# Computational notebook: antibody Fv against Phage RecA-dependent nuclease

Target, Phage RecA-dependent nuclease: MKGRSVNAEEKRFHDMLASHIGCIACSKDGIFTSWVSIHHIDGRVKKNAHWWVLPLCGPHHQDAGIPGVIAVHPWKARFEKKYGFQLSLVAECIQILLDRGCAVPHAALVANGMAEEVAA

Starting antibody Fv, with each chain numbered sequentially: VH: QVQLQQPGAEVVKPGASVRLSCKASGYTSSSLYMNWVKQRPGQGLEWIGNILPVNGYINHNEKFKSKATLTADTSSSTAYMQLSSLTSDDSAVYYCARISLETRAFVYWGQGTTLTVSS VL: DVQMTQSPASLSVSVGETVTITCRASENIDNDLAWYQQKQGKSPQLLVYAASKLAAGVPSRFSGSGSGTQYSLKINSLQSEDFGSYYCQHNFGLPWTFGSGTKLEIK

Predicted starting complex, target first:
Amino acid sequence: MKGRSVNAEEKRFHDMLASHIGCIACSKDGIFTSWVSIHHIDGRVKKNAHWWVLPLCGPHHQDAGIPGVIAVHPWKARFEKKYGFQLSLVAECIQILLDRGCAVPHAALVANGMAEEVAA
Amino acid sequence: QVQLQQPGAEVVKPGASVRLSCKASGYTSSSLYMNWVKQRPGQGLEWIGNILPVNGYINHNEKFKSKATLTADTSSSTAYMQLSSLTSDDSAVYYCARISLETRAFVYWGQGTTLTVSS
Amino acid sequence: DVQMTQSPASLSVSVGETVTITCRASENIDNDLAWYQQKQGKSPQLLVYAASKLAAGVPSRFSGSGSGTQYSLKINSLQSEDFGSYYCQHNFGLPWTFGSGTKLEIK
């Protein structure tokens, strides 16, 4: 089953991650890497799938055999051991954006347990 | 050629604050964090944290989070570390350092600033 | 946090001898380990990275080995310029930590 398309607010969140953070795993290695893709932690189908995302460079996203670089695919357990649990990293990314004064979409905060859903 | 320049010594009184500087010259890479490392006499090395000068993002060692405040001024290619509420335990040599991309290890080191906290 | 246990704390040895320094990590660090030499009054200098790779300009009498939690630095045919302190450091996730150091004294 194909995943749901990214909406405007989800895209804005992804763009914030890429521009303000770059690769979160490279950051933990003492490196800023601006060219990233958006890694979906739990697929692209679920309601919150596009909020549970990490900005990762190619080598941290898909294994390229680079010494000292652990890619989340296929080395999820080792990636999490080195860099932290993926949902913890998402919360860290959001906190970085908030600390920098970025207008993080409220739905991203709700999806990651950092705010309450506003009654409609 | 990357060079990291630090003042050689600072003498300060207990309870005061001090701001240590590290100026980068030669090759200035906006993709490399500036790291700070503490070495007390007769003791090993401790990583304090780092800062990415271009955007100010910081990785903290929790041990030093309340002691050390990291900042950077990209216009002067200078990173700063402010140490607060100084005690004799803060007397140490403080290095700034950067990794190299090839090794992912600390290749570039400043000469270190010797901080003496003395009455 | 990953803790590094380095031994021995000091050695007194003669020129020409072979020295081995060890570091044990509190958990598997996937060869994310570096070795540094520090001469008195100077900044540390990288000797070995990724557990076994020599840094540029480092003499071949230095070698690193190990995996998982156990790592070693070996100096063959020790020279007078090799005295000083040696530190291991893991770069497997933050915070990065160093071993307590080994002071190498030449008799």
């Amino acid at each position: 089953m194909k995943g749901r398309s990214v909406n405007a607010e989800e895209k804005r969140f992804h763009d914030m991650l890429a521009s303000h953070i770059g690769c979160i795993a490279c950051s933990k290695d003492g490196i800023f890497t601006s060219w990233v893709s958006i890694h979906h932690i739990d697929g692209r189908v679920k309601k919150n799938a596009h909020w549970w995302v990490l900005p990762l460079c190619g080598p941290h996203h898909q294994d390229a055999g680079i010494p000292g670089v652990i890619a989340v695919h296929p080395w999820k357990a080792r990636f999490e051991k080195k860099y932290g649990f993926q949902l913890s990293l998402v919360a860290e990314c959001i906190q970085i954006l908030l600390d920098r004064g970025c207008a993080v979409p409220h739905a991203a905060l709700v999806a990651n347990g950092m705010a309450e859903e506003v009654a409609a | 050629q990357v060079q990291l320049q630090q003042p050689g010594a600072e003498v300060v009184k207990p309870g005061a604050s001090v701001r240590l500087s590290c100026k980068a010259s030669g090759y200035t890479s906006s993709s490399l964090y500036m790291n700070w490392v503490k070495q007390r006499p007769g003791q090993g090395l401790e990583w304090i944290g780092n800062i990415l000068p271009v955007n100010g993002y910081i990785n903290h060692n929790e041990k030093f989070k309340s002691k050390a405040t990291l900042t950077a001024d990209t216009s002067s290619s200078t990173a700063y570390m402010q140490l607060s509420s100084l005690t004799s335990d803060d007397s140490a040599v403080y290095y700034c350092a950067r990794i190299s991309l090839e090794t992912r290890a600390f290749v570039y080191w400043g000469q270190g600033t010797t901080l003496t906290v003395s009455s | 946090d990953v803790q590094m246990t380095q031994s021995p704390a000091s050695l007194s040895v003669s020129v020409g001898e072979t020295v081995t320094i060890t570091c044990r990590a509190s958990e598997n660090i996937d060869n994310d380990l570096a070795w540094y030499q520090q001469k008195q009054g100077k900044s540390p200098q990288l000797l070995v990275y990724a557990a076994s790779k020599l840094a540029a300009g480092v003499p071949s009498r230095f070698s690193g080995s190990g995996s998982g939690t156990q790592y070693s630095l070996k100096i063959n045919s020790l020279q007078s310029e090799d005295f000083g302190s040696y530190y291991c450091q893991h770069n497997f996730g933050l915070p990065w930590t160093f071993g307590s150091g080994t002071k190498l004294e030449i008799k």

Everything below, structures and binding outcomes alike, is computed from modelled complexes; nothing has been measured.

## H: Y to F at position 33, H: N to S at position 55, L: N to D at position 91

This candidate combines three mutations, in CDR-H1, CDR-H2 and CDR-L3. It is predicted to bind about as well as the incumbent, which stays unchanged. H:Y33 hydrogen-bonds to the target's S27 and lies against the target's S27, G30 and I31. H:F33 has no hydroxyl and loses that hydrogen bond, but its ring keeps the same neighbors. At H:55, a backbone hydrogen bond to the target's R100 gives way to one from the serine side chain. L:91 only grazes the target's K82, as N or as D. The likely reason for so small a change is that most of the contact area survives.

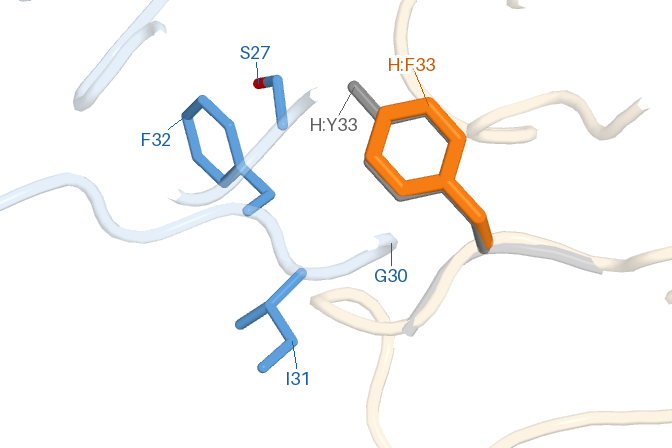
Close-up of H: Y to F at position 33, with the old side chain in gray, the new one in orange and the target's S27, G30, I31 and F32 in blue. Here and below, any dashes link polar atoms that lie close in one sampled model; the text follows the consensus of the predictions, so the two can differ.

## H: S to R at position 31, H: L to V at position 52, L: N to K at position 91

Again the calculation sees no clear difference, and the incumbent is retained. H:31, in CDR-H1, keeps both its backbone-to-backbone hydrogen bond with the target's F32 and its contact with that ring. In CDR-H2, the smaller H:V52 has only a marginal touch on F32, where H:L52 rests firmly against it. Nearby H:V54 and H:N55 move onto F32, which may make up for the loss. L:K91 places a positive charge near the target's K82, yet the contact is as slight as before.

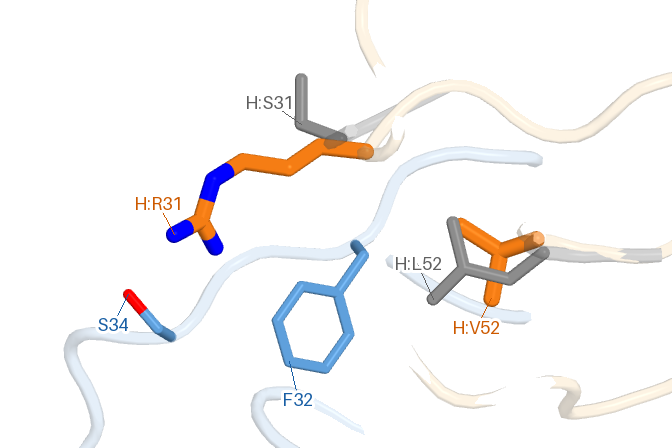
Close-up of H: S to R at position 31 and H: L to V at position 52, with the target's F32 and S34.

## L: E to W at position 27, L: F to D at position 92, L: G to Y at position 93

This light-chain candidate is strongly disfavored by the calculation, and none of its mutations is kept. In the incumbent, L:E27 of CDR-L1 forms a salt bridge with the target's K81, while L:F92 of CDR-L3 covers the target's I70, K81 and K82. L:G93 makes only a faint contact with K82. With all three replaced, the model no longer places these residues with confidence, so their new contacts cannot be read. The candidate gives up a negative charge facing a lysine and an aromatic ring over a mixed greasy and basic patch. Either loss could matter, but the three mutations are not separated here.

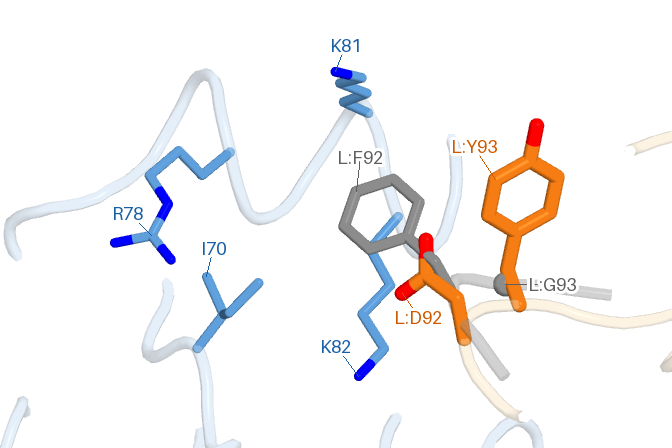
Close-up of L: F to D at position 92 and L: G to Y at position 93, with the target's I70, R78, K81 and K82.

## H: Y to I at position 57

This single mutation in CDR-H2 is predicted to boost binding, and H:I57 is carried forward in a new incumbent. H:Y57 hydrogen-bonds to the target's E92 and rests against the target's I96. H:I57 gives up the hydrogen bond but stays against I96, and neighboring H:N59 gains a hydrogen bond to the target's S27. A plausible reading is that a compact, nonpolar side chain suits the nonpolar I96 well enough to outweigh the lost polar contact.

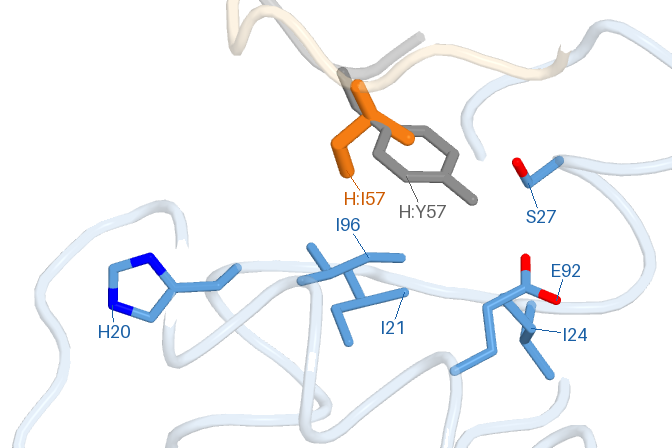
Close-up of H: Y to I at position 57, with the target's H20, I21, I24, S27, E92 and I96.

## H: S to G at position 30, H: S to N at position 31, H: N to S at position 55

Binding is expected to stay level with this candidate, so the incumbent with H:I57 remains. H:S30, at the edge of CDR-H1, has a slight contact with the target's F32, and H:G30 has no steady one. H:N31 keeps the backbone-to-backbone hydrogen bond with F32 and adds side-chain contact with the ring. H:S55 preserves the backbone hydrogen bond to the target's R100. A minor loss and a minor gain on the same phenylalanine may roughly cancel.

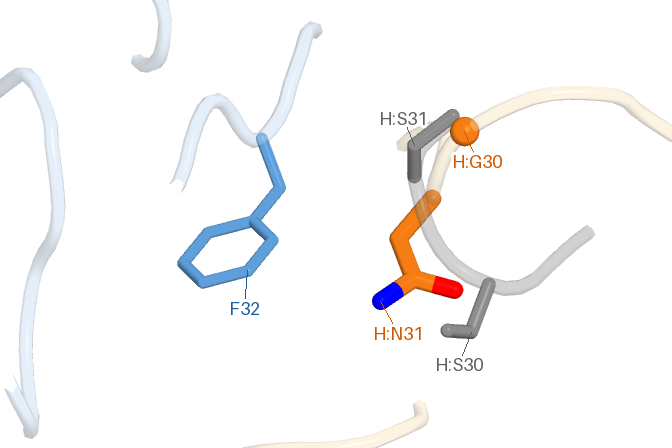
Close-up of H: S to N at position 31 and H: S to G at position 30, with the target's F32.

## L: L to D at position 94

Made alone in CDR-L3, this mutation is predicted to diminish binding, and L:L94 stays. The leucine rests against the target's K28; the aspartate forms a salt bridge with that same lysine. Two further contacts appear, H:Y33 against the target's F32 and a backbone-to-backbone hydrogen bond between L:G93 and the target's K82. On contacts alone the candidate looks improved, so they do not explain the decline. One possibility is that the charged side chain pays more for leaving water than its new salt bridge returns.

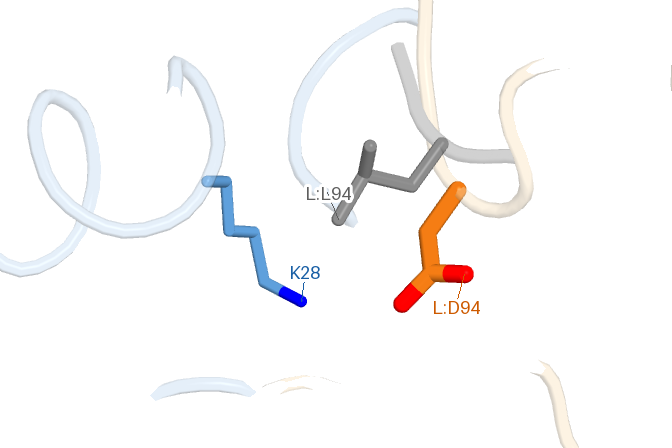
Close-up of L: L to D at position 94, with the target's K28.

## H: I to L at position 57, H: I to F at position 99, H: R to K at position 104

The calculation turns sharply against this candidate, and the incumbent is untouched. Its H:I57 sits against the target's I96, H:I99 of CDR-H3 against the target's I31, and H:R104, also in CDR-H3, against the target's D29 with a salt bridge. After the mutations, none of the three positions is confidently placed. H:L57 remains nonpolar and H:K104 remains positive, so neither swap is an obvious fault, while H:F99 brings a bulkier ring into CDR-H3. Which of them does the damage, or whether it takes all three, is left open.

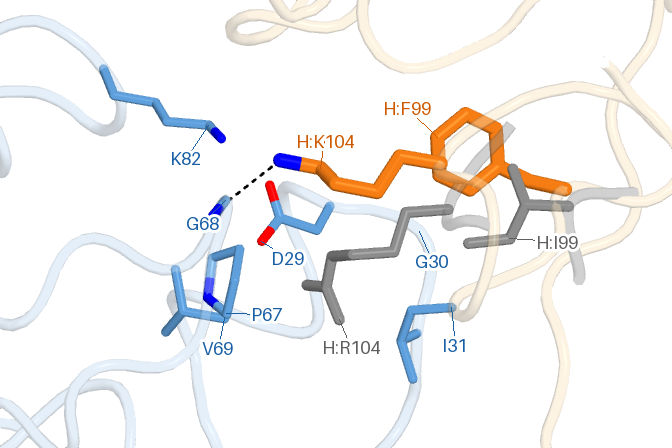
Close-up of H: R to K at position 104 and H: I to F at position 99, with the target's D29, G30, I31, P67, G68, V69 and K82.

## H: L to F at position 32, H: I to L at position 99, H: A to Q at position 105

The calculation favors this trio, and all three mutations join H:I57 in a new incumbent. H:L32 of CDR-H1 touches the target's G30 and I31 lightly, and H:F32 touches nothing steadily. H:I99 lies against I31, whereas H:L99 lies against G30. H:105 has no steady target contact before or after. Around them, H:Y33 and H:V54 settle on the target's F32, and the side chain of H:N55 hydrogen-bonds to the backbone of the target's H20. Two backbone-to-backbone hydrogen bonds disappear, H:S31 with F32 and H:Y33 with G30. The added contact on F32 may contribute to the gain, but no single mutation can be credited.

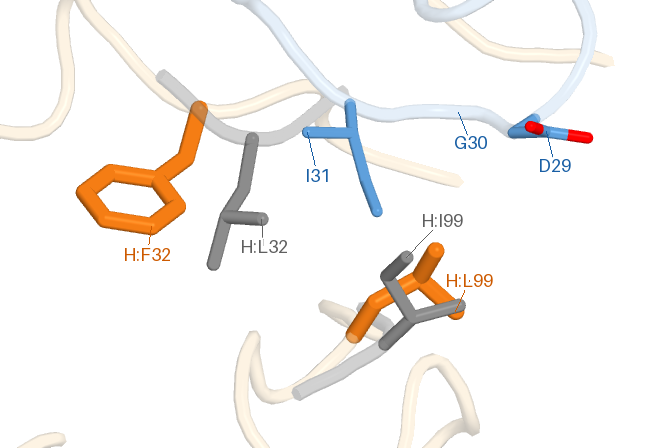
Close-up of H: I to L at position 99 and H: L to F at position 32, with the target's D29, G30 and I31.

## H: N to D at position 59, L: E to D at position 27, L: W to S at position 96

This candidate is expected to hurt binding, and its mutations are dropped. H:N59 of CDR-H2 hydrogen-bonds to both the side chain and the backbone of the target's S27. H:D59 instead forms a salt bridge with the target's K28, but sits close to the target's E92, which carries the same charge. L:D27 keeps the salt bridge with the target's K81. L:W96 of CDR-L3 covers the target's D29 and G30, and L:S96 reaches neither steadily. The repulsion near E92 and the lost tryptophan contact are both plausible causes, and the test does not divide them.

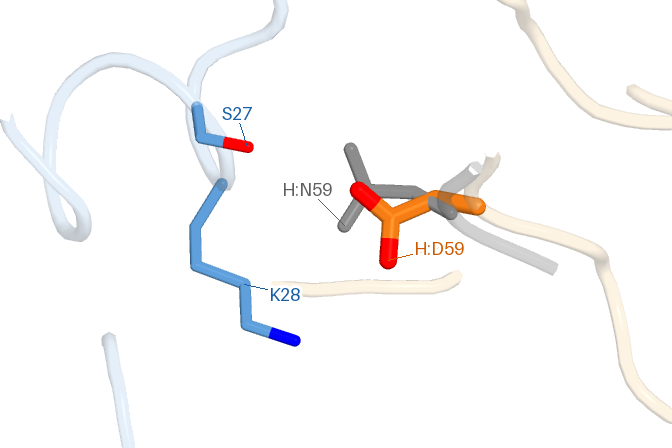
Close-up of H: N to D at position 59, with the target's S27 and K28.

## H: Y to F at position 33, H: I to Y at position 57, H: Q to A at position 105

The prediction barely moves, and the incumbent keeps H:Y33, H:I57 and H:Q105. H:F33 again loses the hydrogen bond to the target's S27 but still lies against S27, G30 and I31. H:Y57 regains its hydrogen bond to the target's E92 and touches the target's I24, S27 and I96, while H:N59 loses its side-chain hydrogen bond to S27. H:105 remains out of steady contact. Gains and losses look balanced, though effects of the separate mutations could be offsetting one another.

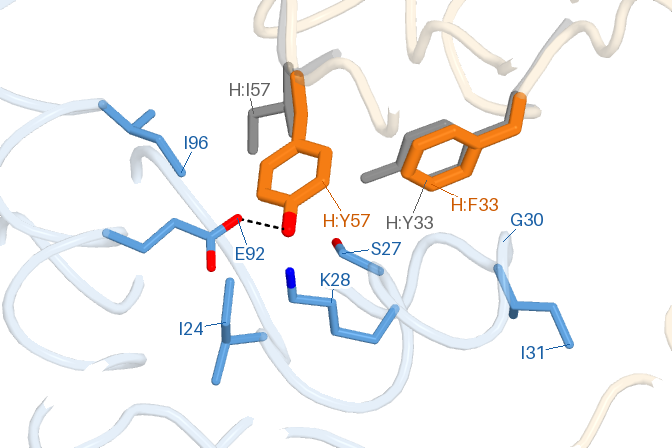
Close-up of H: Y to F at position 33 and H: I to Y at position 57, with the target's I24, S27, K28, G30, I31, E92 and I96.

## L: G to S at position 93

With this lone CDR-L3 mutation, predicted binding is essentially unchanged, and L:G93 is retained. L:S93 makes fuller contact with the target's K82 than glycine does. Meanwhile L:F92 next door lets go of the target's I70 and R78. The small local gain may simply be offset by what the phenylalanine gives up.

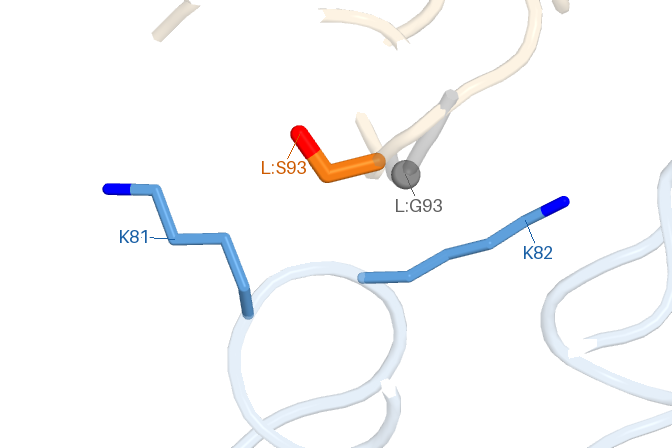
Close-up of L: G to S at position 93, with the target's K81 and K82.

## H: I to M at position 57, H: L to Y at position 99, L: F to L at position 92

This candidate is predicted to lose a great deal of binding, and the incumbent stands. There, H:I57 touches the target's I21 and I96, H:L99 rests against the target's G30, and L:F92 spans the target's I70, R78, K81 and K82. None of the replacements is placed with confidence. L:L92 is still nonpolar but lacks an aromatic ring, H:Y99 adds one in CDR-H3, and H:M57 is more flexible than isoleucine. Any of these could contribute; the combination cannot say which.

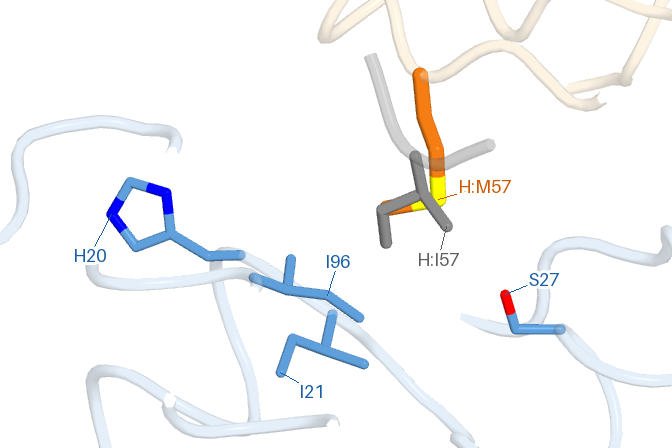
Close-up of H: I to M at position 57, with the target's H20, I21, S27 and I96.

## H: R to Y at position 104, L: G to D at position 93, L: L to D at position 94

Here too the calculation is heavily unfavorable, and nothing is carried forward. H:R104 holds a salt bridge with the target's D29 and also lies against the target's I31. Tyrosine cannot replace that positive charge, which is a likely part of the loss. L:L94 contacts the target's K28, and L:G93 slightly touches the target's K82. All three new residues lack a confident placement, so the share due to each stays unknown.

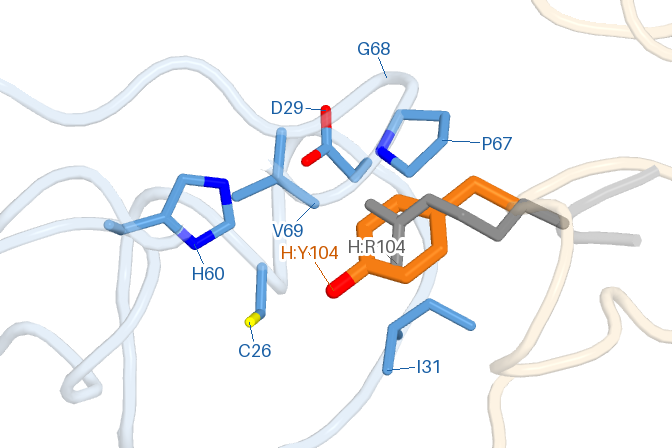
Close-up of H: R to Y at position 104, with the target's C26, D29, I31, H60, P67, G68 and V69.

## H: G to D at position 56

This CDR-H2 mutation has no clear predicted effect, and H:G56 remains. Glycine and aspartate alike make only a glancing contact with the target's R100. Elsewhere, L:F92 loses touch with the target's R78. The negative charge near an arginine does not become a salt bridge in the model, which fits the flat result.

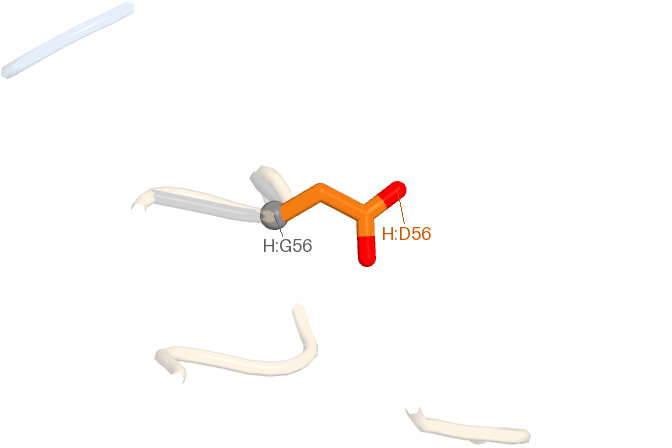
Close-up of H: G to D at position 56, with no target residue close enough to be drawn.

## The final design

The best design is the incumbent carrying H:F32, H:I57, H:L99 and H:Q105, and its predicted binding is far better than that of the starting Fv: VH: QVQLQQPGAEVVKPGASVRLSCKASGYTSSSFYMNWVKQRPGQGLEWIGNILPVNGIINHNEKFKSKATLTADTSSSTAYMQLSSLTSDDSAVYYCARLSLETRQFVYWGQGTTLTVSS VL: DVQMTQSPASLSVSVGETVTITCRASENIDNDLAWYQQKQGKSPQLLVYAASKLAAGVPSRFSGSGSGTQYSLKINSLQSEDFGSYYCQHNFGLPWTFGSGTKLEIK

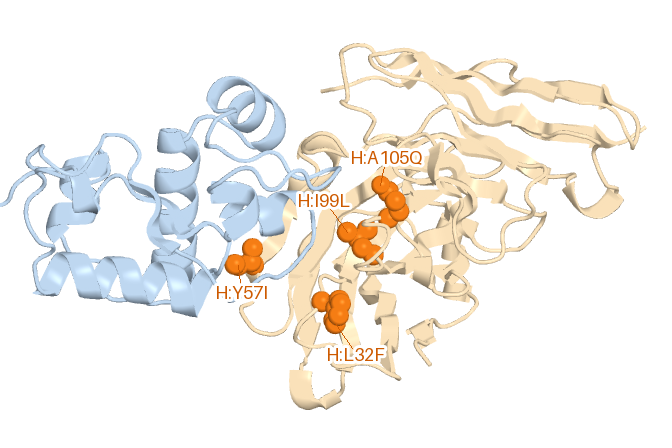
The whole final complex, with the target in pale blue, the binder in pale orange and the side chains that differ from the start shown as orange spheres.

## What this target wants from a binder

The predictions favor a heavy chain that offers nonpolar and aromatic surface to the target's I21, G30, I31, F32 and I96, with a few well-placed polar contacts. At H:57, isoleucine is favored over tyrosine when tested alone, although a later return to tyrosine alongside two other mutations costs nothing clear. At H:33, the aromatic ring appears to matter more than the hydroxyl, since phenylalanine is tolerated twice in combinations. H:L52 and H:V54 support the contact with F32.

In CDR-H3, leucine at H:99 belongs to a favored trio, while phenylalanine and tyrosine there appear only in candidates that fail badly in the calculation. That argues for caution with aromatics at this position, not for a firm rule. H:R104 is best left as arginine facing the target's D29: lysine and tyrosine both occur in strongly disfavored combinations, though neither is tested alone. H:N59 suits S27 as a neutral, polar residue, and an aspartate there comes near E92.

The light chain faces a basic patch, and acidic residues in CDR-L1 answer it: L:E27 with K81, L:D30 with R78 and L:D32 with K82. Aspartate at L:27 keeps its salt bridge, but only within a disfavored trio. L:F92 provides a broad aromatic surface over I70, R78, K81 and K82, and both candidates that replace it do very poorly, always with other mutations present. L:W96 covers D29 and G30, and is a sensible residue to keep.

The clearest warning concerns L:94. Aspartate there gains a salt bridge with K28 and is still predicted to weaken binding, so a basic neighbor is not by itself a reason to add an acid. Changes at H:31, H:55, H:56 and L:91 shift the prediction little, which makes these positions more useful for tuning other properties than for seeking large predicted gains.